Mutations in a minibinder against an HTH luxR-type domain protein

An arginine stood out on the target, an HTH luxR-type domain-containing protein from Chloroflexi bacterium RBG_16_64_32, where it met both acidic and hydrophobic side chains of a 70-residue helical binder. All structures and binding effects described here were computed rather than measured, and remain predictions however plausible they appear.

Target sequence: MGLSFFGRNRETTEASPTDAASTDKRYKAYFPRLFTYVRSCVGGDMRAQDIAVEAFTRAFSRAGDSHEDRFRTVLFRTARRLCRPALKDGNASNGDALNAREREVISLVFDAGLTRNQIASLFRIRETTVGALLMSGLRKLKDQTSPAVAAAYLQMV

Starting binder sequence: DLKEALKEPLKGFINNAAYLQSDEAIEIVKELIEIVEENDDEKALKKIEEKIQKLSDYQKAKLSAIIISA

That arginine, R116, faced binder helix 3. Helix 1 lay along target Y27, F31, F35 and V53, helix 2 ran from target L138 to L154, and helix 4 reached target R39 and D111. Each candidate carried mutations in the template, the best binder up to that point, and was compared with it.

Binding-wise, the L45->V candidate was predicted to be essentially unchanged. In helix 3, valine kept the leucine's contacts with target R116, L134 and M135 but no longer reached G131. A smaller aliphatic side chain apparently sufficed. The starting design remained the template.

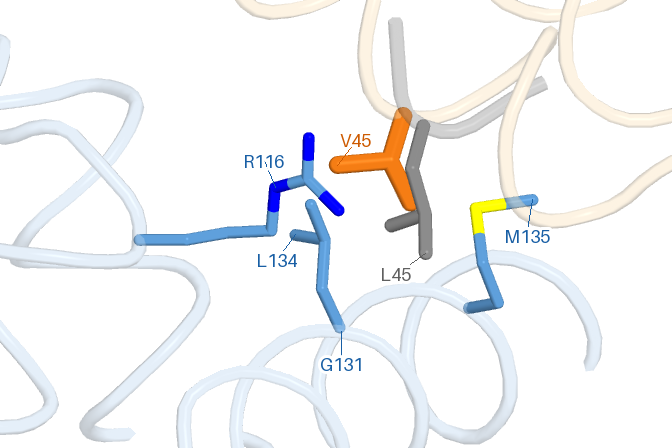
L45->V beside target R116, G131, L134 and M135, with the old side chain in gray, the new one in orange and target residues in blue. These views use one predicted model apiece and draw its polar contacts as dashes; some don't hold up in repeat predictions, and the text doesn't count them.

The L45->Y candidate seemed, in the prediction, to bind less strongly than the template. Tyrosine touched target R116, G131 and L134 but lost M135, and binder E49 lost its salt bridge to R116. The ring may have been too bulky to sit there without disturbing that pairing, and leucine was retained.

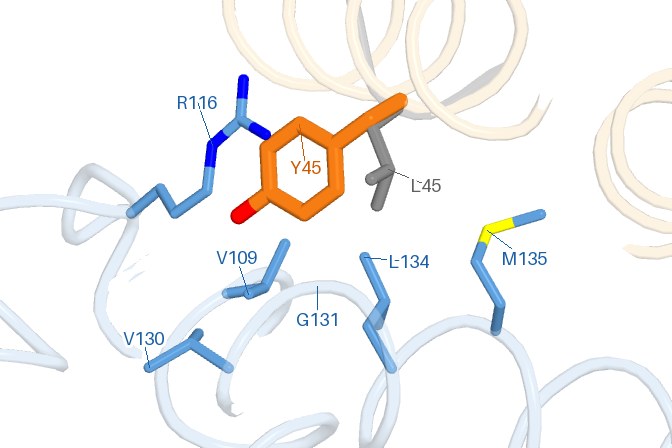
L45->Y with target R116, G131, L134 and M135.

The computed effect on affinity of V29->Y with K60->R was beneficial. In helix 2, valine had only grazed target A150, whereas tyrosine rested against it. In helix 4, arginine kept the lysine's contact with target G113 but lay near the like-charged R33. Binder E37 also gained a salt bridge to target K142. Fuller packing was a plausible cause, although neither mutation was tested alone. Both entered the template.

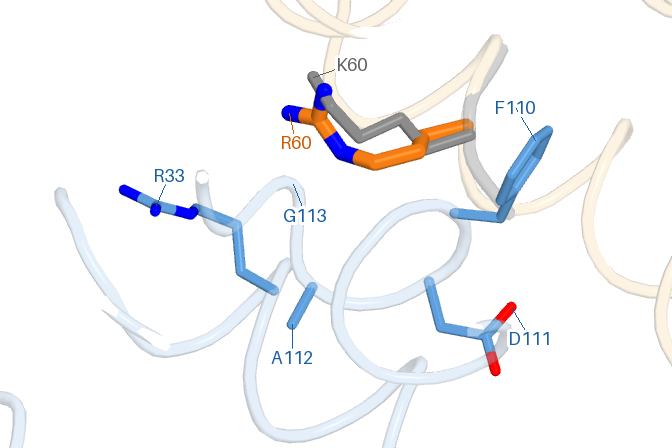
K60->R with target R33, F110, D111 and G113.

Carrying E38->Q and K62->S, the binder was predicted to be little different from the template. Loop position 38 had no lasting target contact with either side chain. In helix 4, lysine had brushed target L154 and V157, and serine merely brushed Y153. Both charges seemed peripheral, and neither mutation was kept.

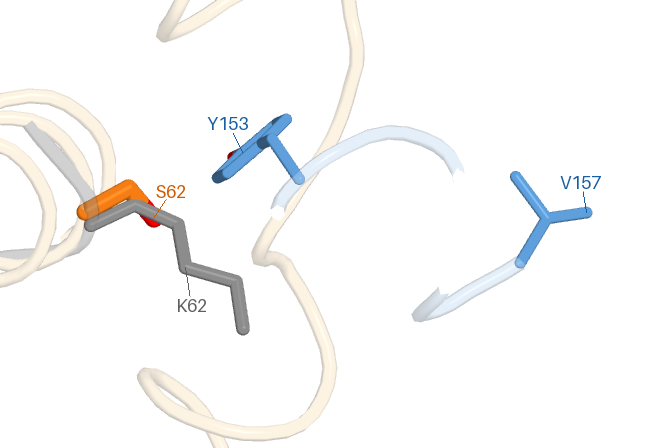
K62->S with target Y153 and V157.

What K62->P produced in the model was largely unaltered binding. Proline made no persistent target contact, and binder P9 and F13 lost touch with target F31. Proline usually strains a helix, and the contacts did not explain why it was tolerated. The template kept lysine.

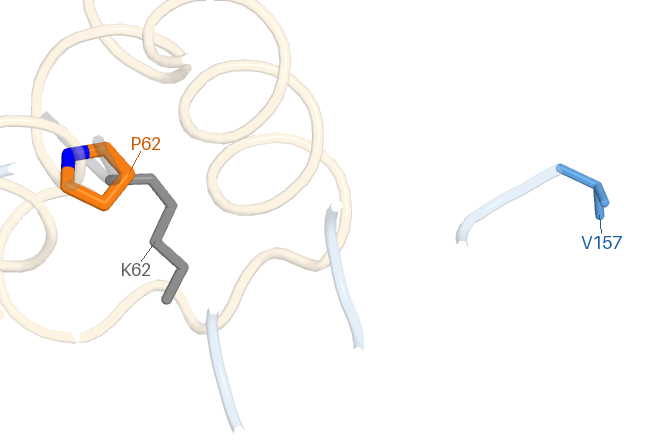
K62->P near target V157.

In terms of predicted binding, the S64->R candidate was impaired. The helix 4 serine had hydrogen-bonded to target D111, while arginine formed a salt bridge with it and pressed against S40. These contacts did not account for the decline, though crowding or the cost of burying a charge might have outweighed the ion pair. Serine stayed.

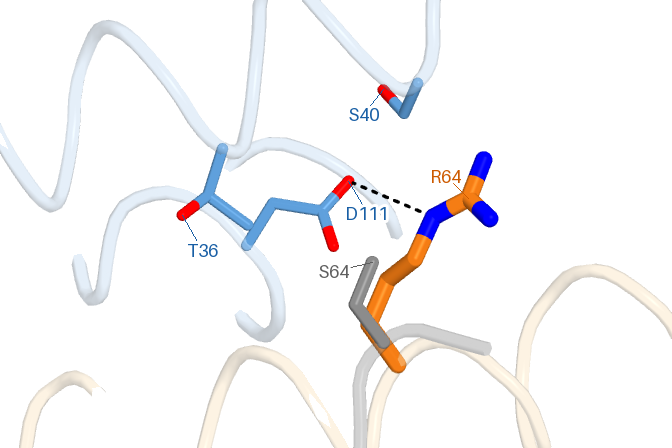
S64->R with target T36, S40 and D111.

The P9->R candidate appeared in the model to bind about as strongly as the template. The helix 1 proline had lain against target Y27 and F31. Arginine kept Y27, adding a backbone hydrogen bond there and a salt bridge to target D24, but gave up F31. Polar gains may have offset lost packing, and the mutation was not adopted.

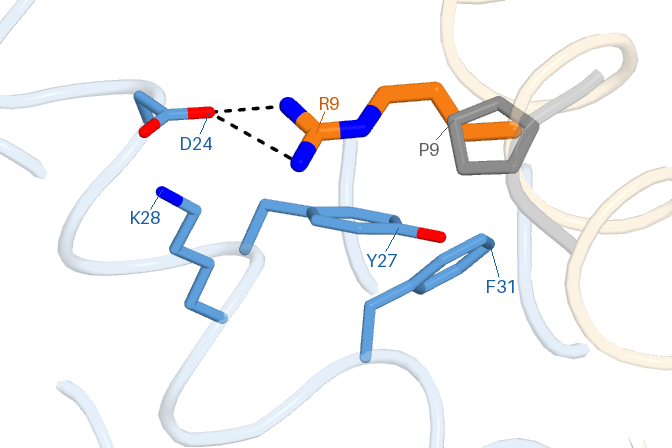
P9->R with target D24, Y27, K28 and F31.

The expected effect of L6->Y on affinity was beneficial. Tyrosine preserved the helix 1 leucine's backbone hydrogen bond to target Y27 and its contacts with Y27 and V53, and extended to F56 and F60. Binder Y29 also gained a hydrogen bond to the target T145 backbone. Wider coverage of the hydrophobic patch may have helped, and this candidate became the template.

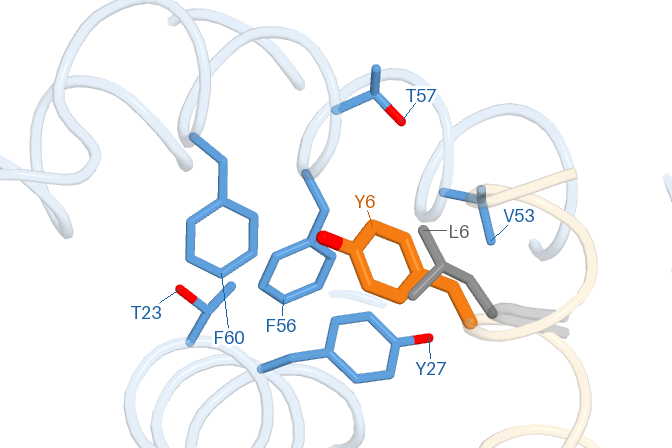
L6->Y with target Y27, V53, F56 and F60.

With A61->Y, the binder was predicted to be stronger than the template. The helix 4 alanine had offered only a backbone hydrogen bond to target R39. Tyrosine lay against target F35 and R39 and hydrogen-bonded to R39 and D45. A ring bearing a hydroxyl probably suited this mixed aromatic and charged surface, even though binder S64 lost its hydrogen bonds to target S40 and D111. The mutation was carried forward.

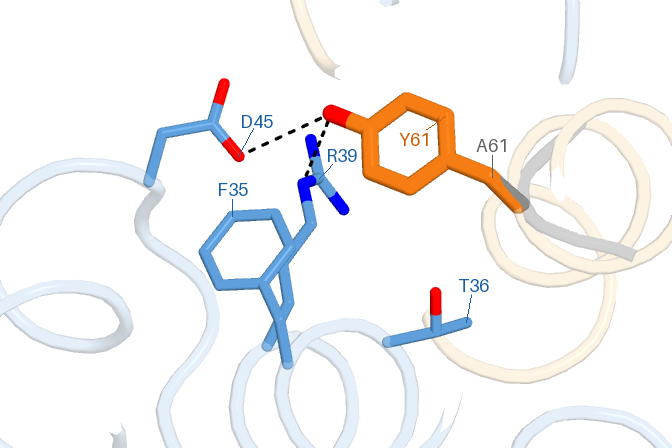
A61->Y with target F35, T36, R39 and D45.

The modelled result of P9->E was binding of much the same strength. Glutamate kept target Y27, exchanged F31 for K28 and sat near the like-charged D24. Since either charge was accepted at position 9, it seemed to contribute little specificity. Proline was retained.

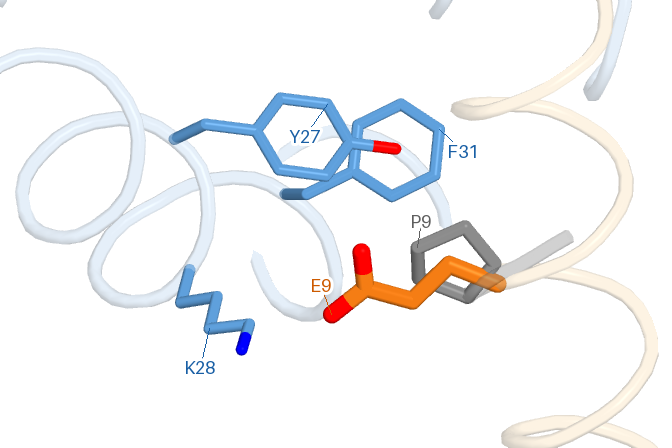
P9->E with target Y27, K28 and F31.

As for binding, the candidate with K7->T and E49->R was predicted to be severely impaired. Threonine in helix 1 dropped the lysine's salt bridge to target D50 and only skimmed Q49. The helix 3 glutamate had held target R116 through a salt bridge, packing and a backbone hydrogen bond, but arginine made no stable contact, and the binder shifted on the target. Lost charge complementarity was a likely cause, though it could not be apportioned between the mutations. Both were discarded.

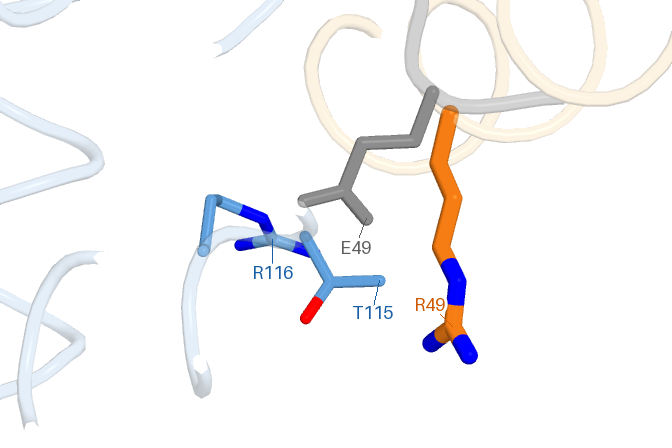
E49->R with target T115 and R116.

The K46->E candidate seemed, by computation, to bind about as well as the template. Both side chains in helix 3 made only glancing contact with target R116, presumably too little for the charge reversal to matter. The template was unchanged.

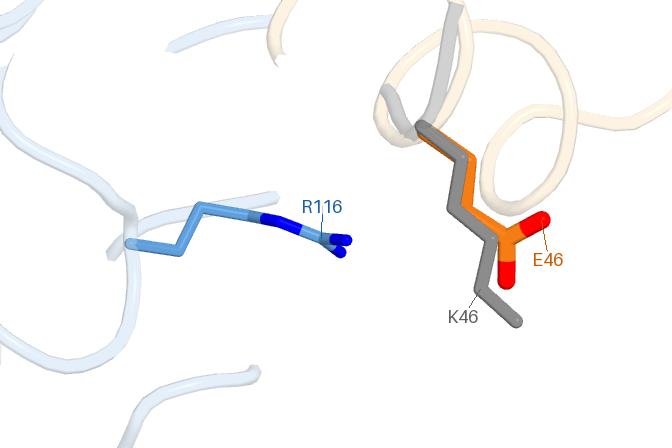
K46->E near target R116.

No appreciable effect on affinity was expected from the reversion Y6->L. Leucine kept target Y27 and V53 and lost F60, but met target F5 and F6. These contacts may have compensated, and the earlier advantage of tyrosine evidently did not hold in every background. Tyrosine stayed in the template.

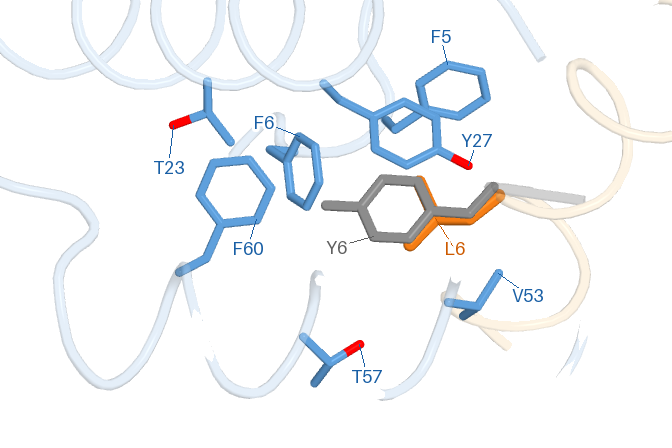
Y6->L with target F5, F6, Y27, V53 and F60.

Carrying F13->Y and A25->E, the binder was predicted to be far weaker than the template. The helix 1 phenylalanine had nestled against target F31, P32 and F35, but tyrosine kept only P32. In helix 2, glutamate lost the alanine's faint contact with target L154, and elsewhere binder K7 lost its salt bridge to target D50. Polar groups may have been unwelcome at either hydrophobic patch. The pair was not separated, and neither was kept.

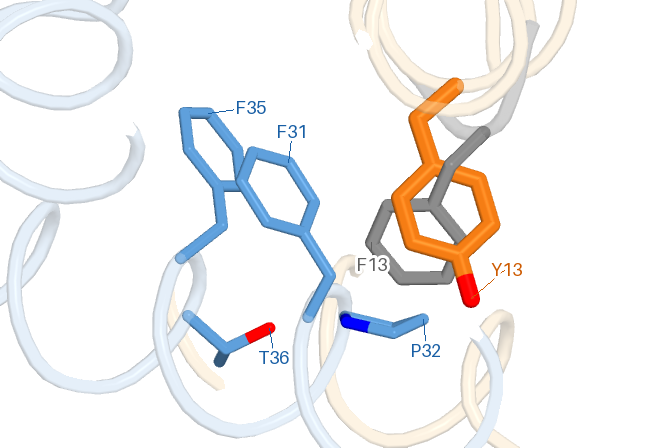
F13->Y with target F31, P32, F35 and T36.

What A25->V and E42->Q yielded was roughly unaltered predicted binding. Valine made firmer contact with target L154 than alanine had, while glutamine in helix 3 replaced a salt bridge to target R116 with a hydrogen bond. Both may have been minor changes, or their effects may have cancelled. The template stood.

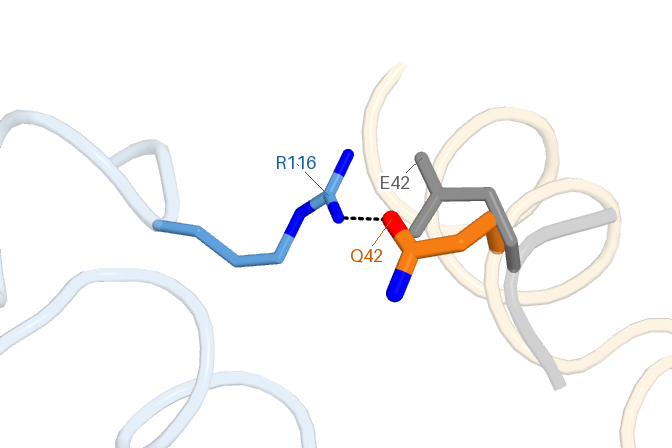
E42->Q with target R116.

Binding-wise, the Y61->K candidate was computed to be greatly impaired. Lysine touched only target T36, abandoning the tyrosine's contacts with F35, R39 and D45, and binder Y29 lost much of its hold around target T145. A flexible cation was presumably a poor substitute for a ring beside the positive R39. This single mutation supported the importance of Y61, which was retained.

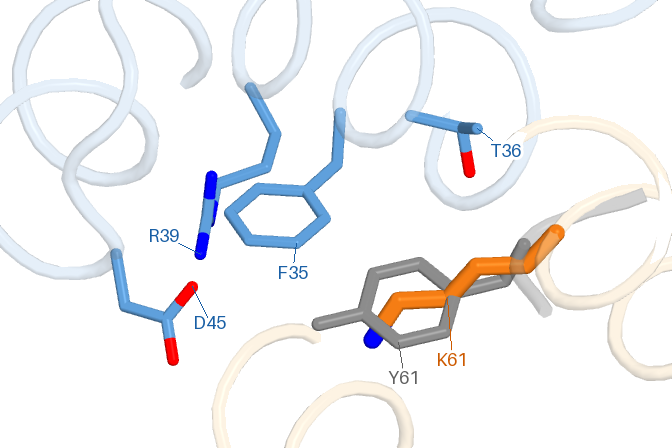
Y61->K with target F35, T36, R39 and D45.

The candidate with L32->D and Y61->F appeared in the prediction to bind far less strongly than the template. Aspartate in helix 2 still touched target F110, placing a charge where leucine had matched the hydrophobic ring. Phenylalanine stayed against target F35 and R39 and added T36, but lacked the hydrogen bonds to R39 and D45. Either change could have been costly, so the hydroxyl's value remained unresolved. Neither was adopted.

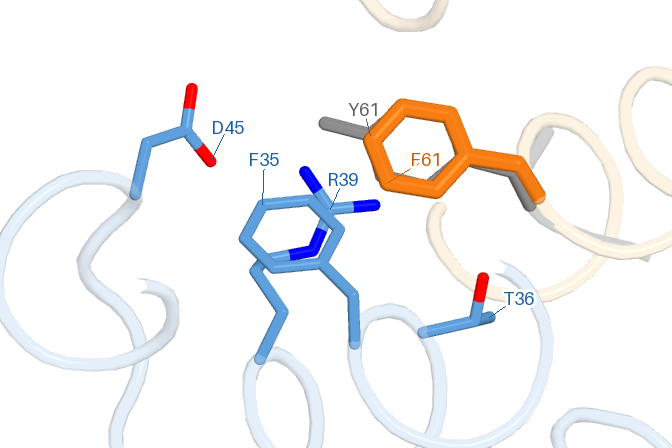
Y61->F with target F35, T36, R39 and D45.

The predicted effect on affinity of A44->R with A70->L was strongly detrimental. In helix 3, arginine lost the alanine's contact with target M135 and approached the like-charged R139. At the binder's C-terminus, leucine touched target L141 but forfeited a backbone hydrogen bond to R103, while binder Y29 lost L141. Repulsion and competition for space were both possible causes, and both mutations were dropped.

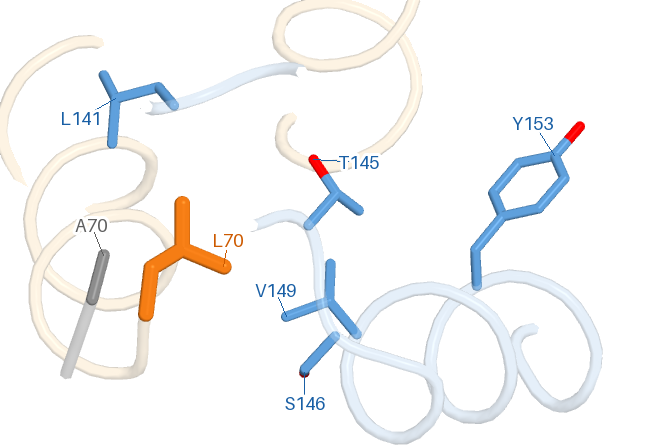
A70->L with target L141, T145, S146, V149 and Y153.

The best design overall combined L6->Y, V29->Y, K60->R and A61->Y. It was predicted to bind far better than the starting design, with a confidently modelled interface.

Final binder sequence: DLKEAYKEPLKGFINNAAYLQSDEAIEIYKELIEIVEENDDEKALKKIEEKIQKLSDYQRYKLSAIIISA

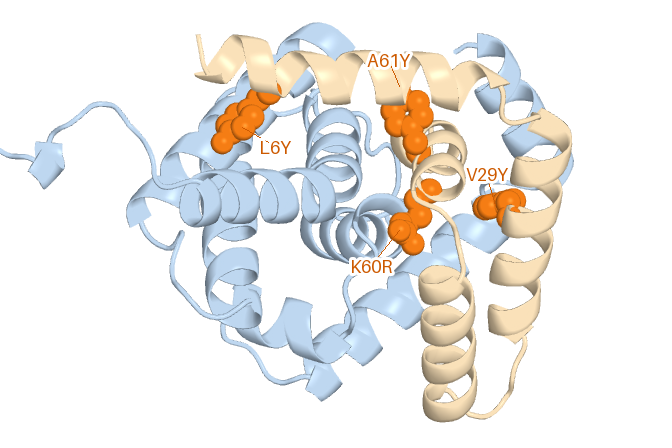
The final complex, with the target in pale blue, the binder in pale orange and side chains differing from the start as orange spheres.

The predictions favored hydrophobic packing flanked by complementary charges. The clearest preference was for tyrosine at binder position 61, against target F35, R39 and D45. They also favored tyrosine or leucine at binder position 6 against target Y27 and V53, and leucine or valine at position 45 against target L134 and M135. Evidence from paired mutations was less direct, but was consistent with binder F13 on target F31 and F35, Y29 near target A150, L32 on target F110, a small residue at position 44, and acidic residues at position 49 facing target R116 and lysine at position 7 facing target D50. Binder positions 9, 46 and 62 accepted varied chemistry.

The predictions disfavored tyrosine at binder position 45, arginine at 64 and lysine at 61. More tentatively, they argued against positive charges facing target R116 or R139, and against polar groups on the hydrophobic patches. A new salt bridge did not by itself improve predicted binding.